# Fitting a minibinder to a YhcH/YjgK/YiaL family protein

Charged side chains are comfortable in water, and a binder that covers them must repay the hydration they lose. That was the problem at this glutamate-rich site on a YhcH/YjgK/YiaL family protein from Lachnospiraceae.

Target sequence: MIADSIKHITLYRGMQPYLDTAIDFLLKTDLSTLPDGKTVIDGDHVFVNVMEADLREAEGATFEYHKKYADLQINITGGEYWECTLSGETAEEYSEERDCGLMTGTPTCTGTLGNGRFTVFFPMEYHKPSCINGDCTHVRKAVIKIEVS

Starting minibinder, 84 residues: RRLSALLESFEILSVDGNNLTIRYRAKNSKRERILTVRVSDIEKAIKAGKDEAYNILKSAKGGVQDPALQIVIIDAYQEWLRAQ

This is the structural model for those sequences.
């Protein structure tokens, strides 16, 4: 996984072509101008979902993972808490239709978004985004889906 | 396999126009939550299928961020429809 500031995002160029596409989009786009919902960046390979989100308690929420897309997550307003782990117990089997499986486990890495911080969760990284962070219970966020397979 | 391995309870409280109101509690939480979701967003999710369903519910206004809860909401709404 990647967890960094947008100020350093060019460090991650050259890892994968569709990640480069997402980086270039972020460098040229003011995310606050994007509409709610899906915006296509490069066909089905790279697209962004912009949403308002009511945050959830981290306790009791599941970790999720994907096989087809990496998630680049960034908050436009607010600052959510997130957790990541690489091991755990299956809660729901992977669904090809949803590109999603669910895990329980103990977080090995945690952090917050906001103030230009972003994460990239690659396929098979178990992540728990959109969690309450102190008094922050609501965010506006972008999730860039980046095809890796 | 069940509704969701992580939910203790889930109930539709009402379906009123474009508003579906639910009450739920996660197994490791003592707090019940009440959430209102747009029926139109649920119907879009059902129609889209596959990965798009997940993205539609997650990106909807007041969107549902927990994929376990998303699955339960879709299934419960379809059952509610059949009971009408």
């Amino acid at each position: 996984m990647i967890a960094d500031s947008i100020k350093h995002i060019t460090l991650y160029r050259g890892m994968q072509p569709y990640l480069d596409t997402a980086i270039d989009f972020l460098l040229k786009t003011d995310l606050s101008t994007l509409p709610d919902g899906k915006t296509v960046i490069d066909g089905d390979h790279v697209f962004v979902n912009v949403m308002e989100a009511d945050l959830r308690e981290a306790e009791g929420a599941t970790f999720e993972y994907h096989k087809k897309y990496a998630d680049l997550q960034i908050n436009i307003t607010g600052g959510e808490y997130w957790e990541c782990t690489l091991s755990g117990e299956t809660a729901e089997e992977y669904s090809e239709e949803r590109d999603c499986g669910l895990m329980t486990g103990t977080p090995t890495c945690t952090g917050t978004l906001g103030n230009g911080r972003f994460t990239v969760f690659f396929p098979m990284e178990y992540h728990k985004p959109s969690c309450i962070n102190g008094d922050c219970t609501h965010v506006r966020k972008a999730v860039i889906k980046i095809e890796v397979s | 396999r069940r509704l969701s391995a992580l939910l203790e309870s889930f109930e539709i409280l009402s379906v009123d126009g474009n508003n579906l109101t639910i009450r739920y509690r996660a197994k490791n939480s003592k707090r019940e939550r009440i959430l209102t979701v747009r029926v139109s967003d649920i119907e879009k999710a059902i129609k889209a299928g596959k990965d798009e369903a997940y993205n539609i519910l997650k990106s909807a206004k007041g969107g549902v961020q927990d994929p376990a809860l998303q699955i339960v909401i879709i299934d419960a709404y379809q059952e509610w429809l059949r009971a009408q």

All structures and binding outcomes here were computed, and none came from an assay. Each mutant was made from the working design, the best sequence up to that point.

## Y to R at position 54

Swapping Y to R at position 54, in the binder's second helix, was predicted to be detrimental to binding. Neither the start nor the mutant settled into a reliable pose, so contacts could not explain the result. Y54 stayed.

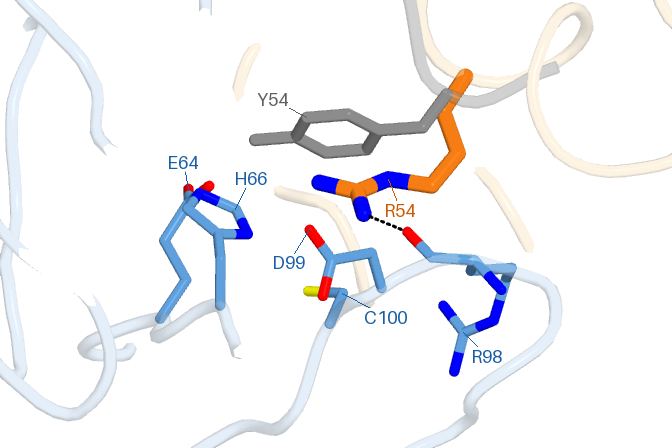
Y to R at position 54, with the old side chain gray, the new one orange, and target E64, H66, R98, D99 and C100 blue. Dashes in these pictures mark polar contacts in a single prediction; the discussion ignores those that don't recur across predictions.

## N to K at position 28

With N to K at position 28, predicted binding went up. The binder now had a defined pose, with this loop lysine just grazing target E59 and G60. Positive charge may have suited the acidic surroundings, though such faint contact explained little. This became the working design.

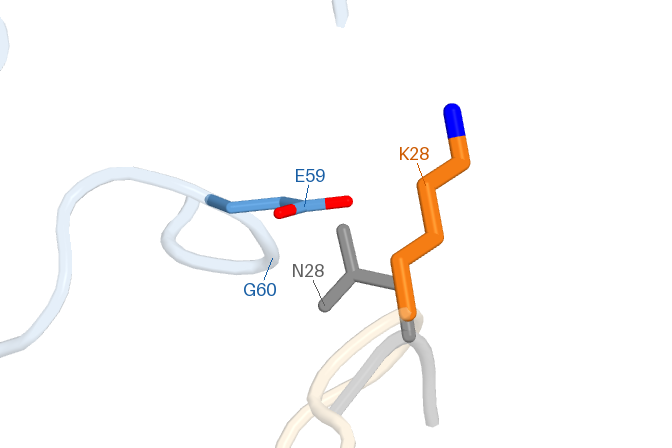
N to K at position 28, with target E59 and G60.

## L to A at position 6 and Y to F at position 54

Together, L to A at position 6 and Y to F at position 54 increased predicted affinity. Loop residue L6 had rested on target A91, which alanine only brushed. F54 kept the tyrosine's packing against target R98 and C100, but lost H66 and, lacking the hydroxyl, the hydrogen bond to E64.

The pose shifted too. Binder S4 gained a hydrogen bond to target E92, while binder A5 and A26 settled against target A91 and G60, respectively. Hydrogen bonds to target E57 and the E97 backbone disappeared. Both swaps were kept, though neither could be credited alone.

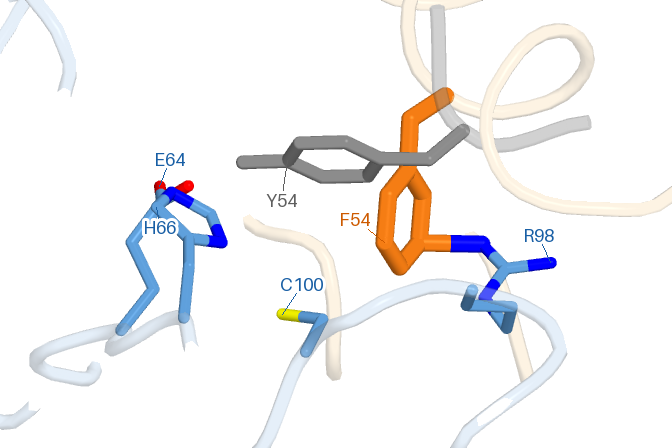
Y to F at position 54, with target E64, H66, R98 and C100.

## A to E at position 5 and R to W at position 33

Relative to the working design, A to E at position 5 with R to W at position 33 was predicted to be very detrimental. No reliable pose remained. Binder A5 had touched target A91, while R33, on the third strand, had lain against target E57 and formed a salt bridge with E59. Both swaps made the binder more negative, plausibly a liability here, and both were dropped.

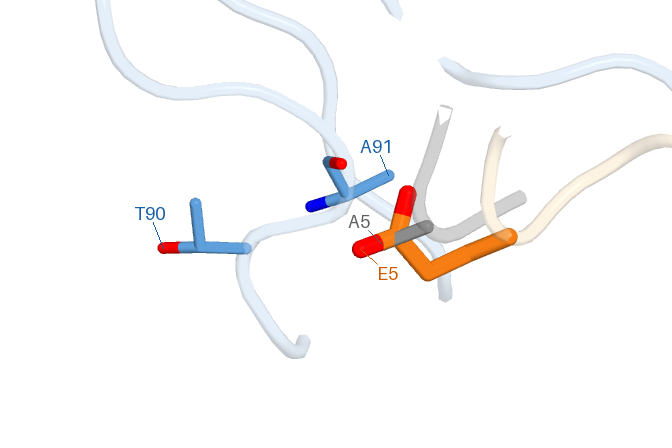
A to E at position 5, with target T90 and A91.

## A to D at position 5

A to D at position 5 sent predicted binding sharply downward. The loop aspartate still met target A91, but binder F54 lost target C100, and binder D66 lost its salt bridge to target R56. A carboxylate probably sat poorly against the target's methyl group. A5 stayed.

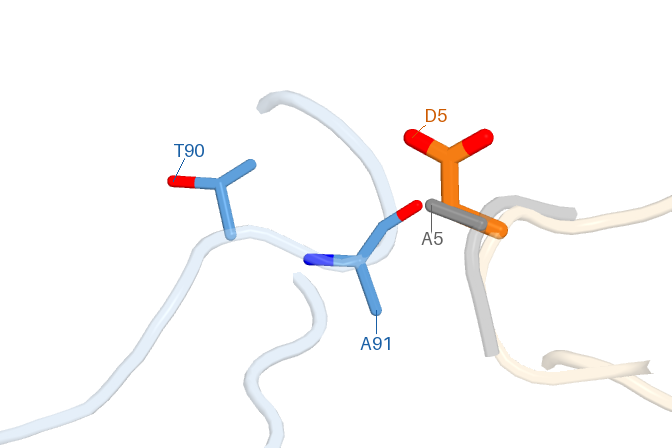
A to D at position 5, with target T90 and A91.

## K to P at position 50

Changing K to P at position 50 raised the binder's modelled affinity. The loop lysine had leaned on target E97, and proline reached both E97 and R98, although binder D66 lost its salt bridge to target R56. The ring may have stiffened the loop in a useful shape. P50 was carried forward.

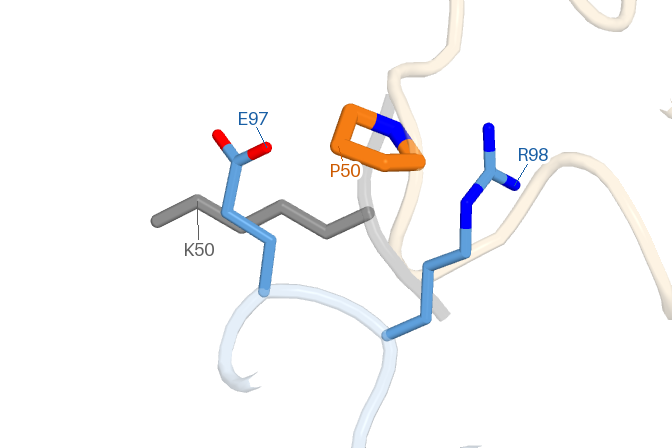
K to P at position 50, with target E97 and R98.

## K to N at position 28

K to N at position 28, restoring the original residue, was predicted to benefit binding. Lysine had by now come to lie against target T104. Asparagine sat on target G60 instead, and binder S29 stopped packing against target E59. The preference here apparently depended on the surrounding sequence and pose. N28 was kept.

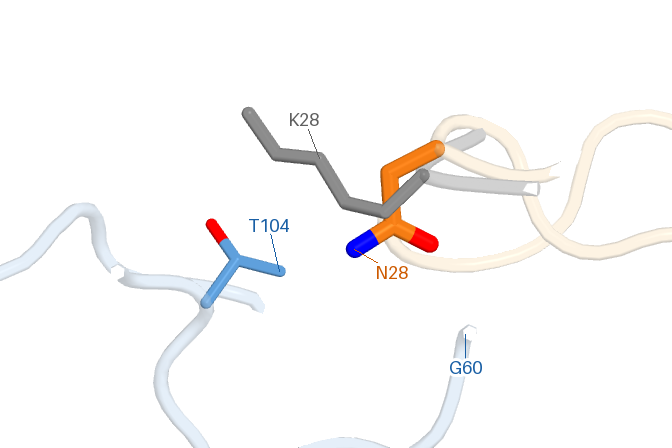
K to N at position 28, with target G60 and T104.

## N to D at position 19 and I to K at position 46

With N to D at position 19 and I to K at position 46, computed binding fell steeply. Neither position, in the second strand and first helix respectively, touched the target consistently before or after. Yet binder D66 lost target A61 and binder I71 lost target E92, even as contacts with target E59 and R56 returned. The effect was presumably indirect, perhaps through the fold, and the pair was discarded.

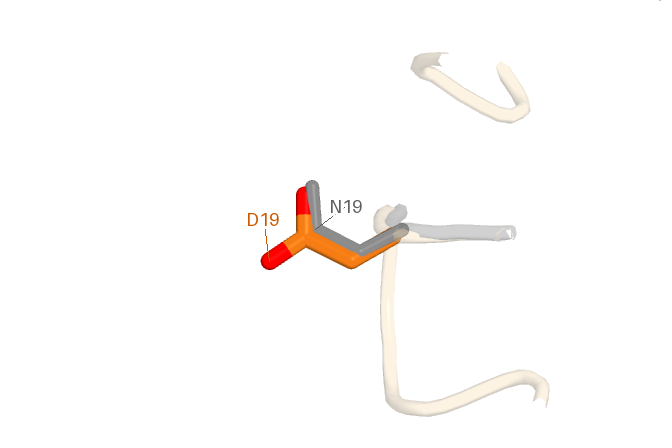
N to D at position 19, with no target residue close enough to draw.

## D to N at position 66

D to N at position 66 greatly decreased predicted affinity. The loop aspartate had nestled against target A61 and T62, hydrogen bonding to both the backbone and side chain of T62. Asparagine, nearly the same size, left no dependable pose, suggesting a need for the charge or both acceptor oxygens. D66 stayed.

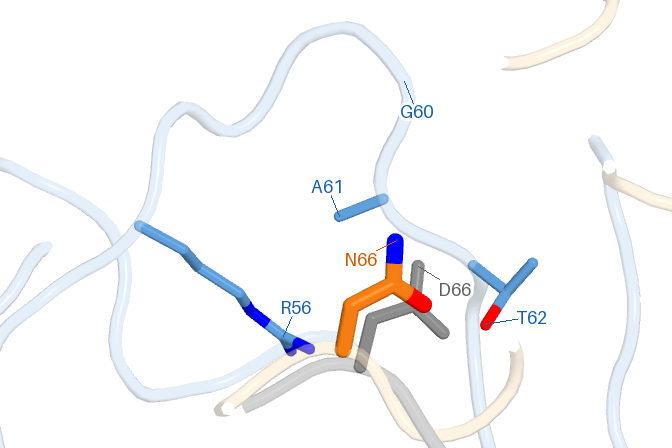
D to N at position 66, with target R56, G60, A61 and T62.

## A to F at position 6

A to F at position 6 was predicted to harm binding severely. Alanine had skimmed target T62 and A91, whereas phenylalanine pressed on T62. Binder Q65 and D66 gained polar contacts with target R56, but binder S4 lost its hydrogen bond to target E92. The bulky ring may have displaced the binder's N-terminal loop, and it was not kept.

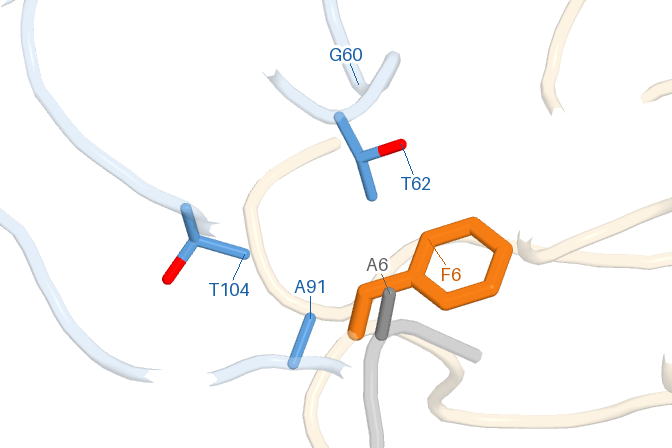
A to F at position 6, with target G60, T62, A91 and T104.

## D to S at position 66

For D to S at position 66, predicted binding dropped a long way, and the pose became uncertain. Serine, short and neutral, probably could not reproduce the aspartate's hydrogen bonds to target T62. The working design stood.

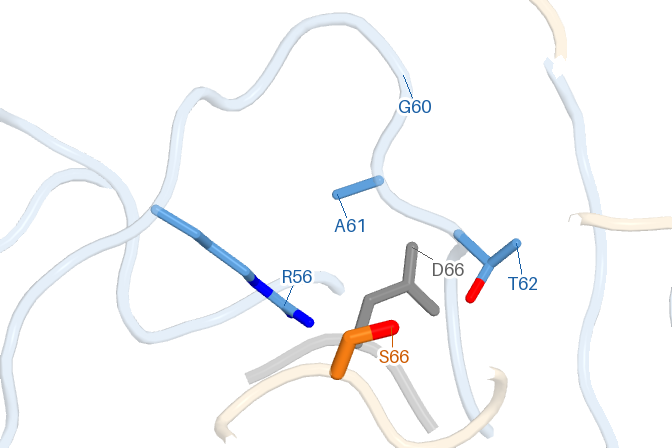
D to S at position 66, with target R56, G60, A61 and T62.

## F to W at position 54

F to W at position 54 lowered modelled affinity. Tryptophan still covered target R98 and C100, but binder P50 lost target E97 and R98, and binder D51 approached the like-charged target E97. The larger ring seemed to disturb the neighbouring loop, outweighing a new hydrogen bond from the binder's Q65 backbone to target R56. F54 stayed.

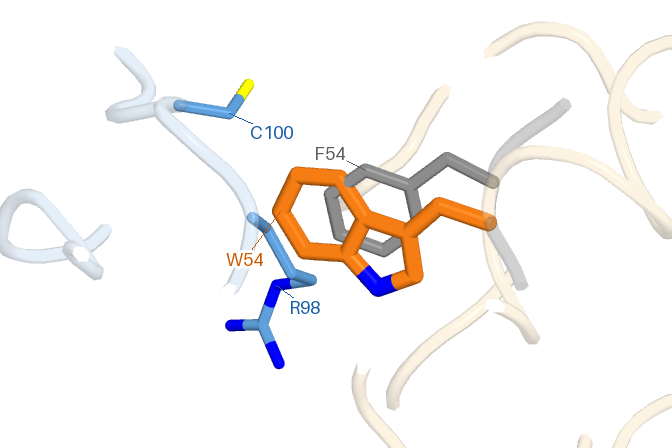
F to W at position 54, with target R98 and C100.

## D to P at position 66

D to P at position 66 was predicted to be strongly detrimental. No convincing pose emerged. Proline has no side-chain group to hydrogen bond with target T62, and it may also have distorted the binder's loop. The swap was rejected.

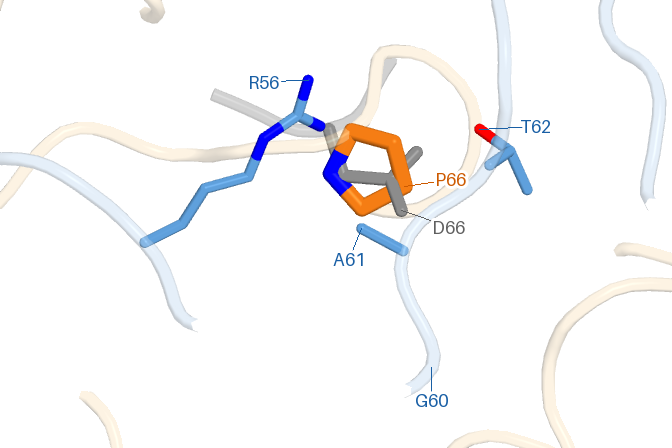
D to P at position 66, laid onto the earlier design's pose, with target R56, G60, A61 and T62.

## D to T at position 51

D to T at position 51 moved predicted binding downward. The loop aspartate had hardly reached target E97 and R98, while threonine made a hydrogen bond to the E97 backbone. These contacts did not explain the decline. D51 stayed.

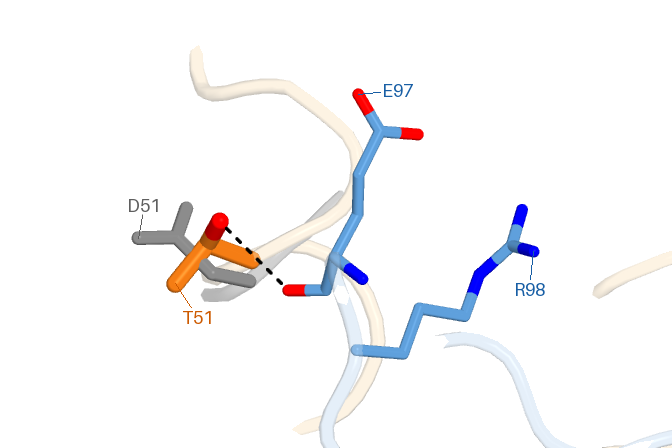
D to T at position 51, with target E97 and R98.

## G to Q at position 62

G to Q at position 62 reduced computed affinity. The glycine's backbone hydrogen bond to target D54 gave way to a glancing contact. Binder D66 also lost its packing on target T62, though binder S29 regained packing on target E59. The loop may have needed glycine's conformational freedom, and G62 was retained.

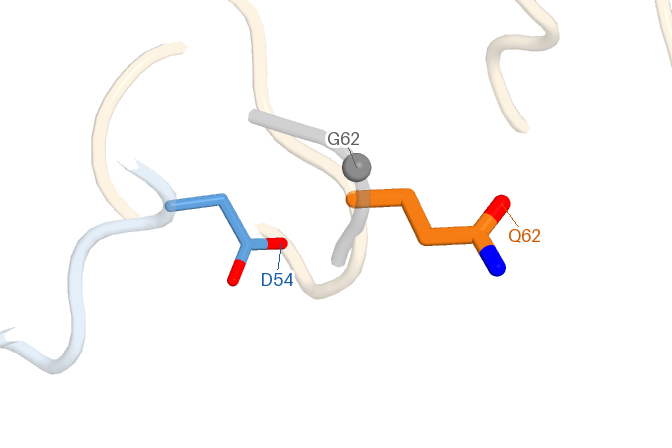
G to Q at position 62, with target D54.

## S to H at position 4

S to H at position 4 was predicted to be roughly neutral for binding. Histidine preserved the loop's hydrogen bond to target E92 and picked up target A91, which binder A5 lost. It looked like an even trade, and S4 stayed.

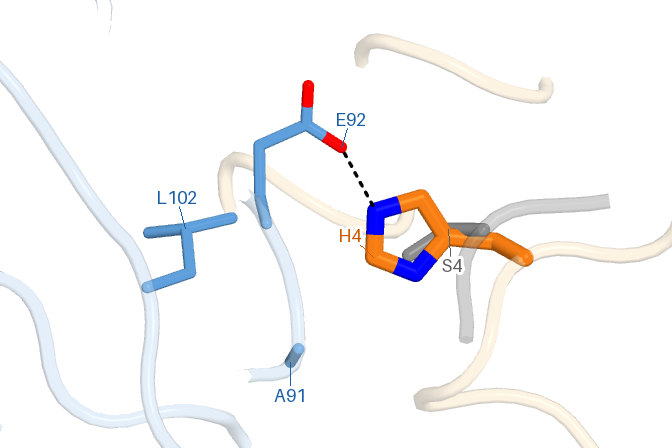
S to H at position 4, with target A91, E92 and L102.

## The final design and the target's preferences

The best design carried L to A at position 6, K to P at position 50 and Y to F at position 54. It had a confidently modelled interface and far better predicted binding than the start.

Final sequence: RRLSAALESFEILSVDGNNLTIRYRAKNSKRERILTVRVSDIEKAIKAGPDEAFNILKSAKGGVQDPALQIVIIDAYQEWLRAQ

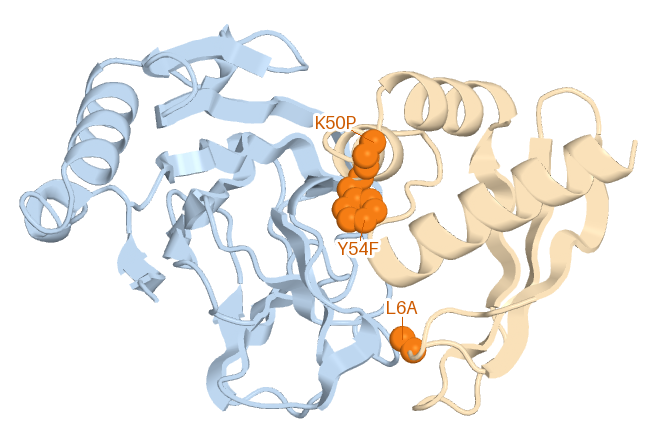
The whole final complex, target pale blue and binder pale orange, with side chains that differ from the start as orange spheres.

The predictions most clearly favored aspartate at binder position 66, hydrogen bonded to target T62, and nearby they preferred glycine at 62, its backbone bonded to target D54. Against target E97, R98 and C100, they favored proline at 50 and phenylalanine over tryptophan at 54. Small alanines suited positions 5 and 6, while either serine or histidine at 4 could bond to target E92. In the final pose, asparagine at 28 suited target G60. Binder R33 and K58 formed salt bridges with target E59 and E64, respectively, though neither was tested alone.

The predictions argued against acid at position 5, a bulky ring at 6, threonine at 51, and assuming that swaps away from the interface were harmless. Nor did they reliably reward an added bond: the salt bridge to target R56 vanished in an improved mutant and returned in two much poorer ones. They generally favored compact side chains that left the neighbouring loops seated on the target.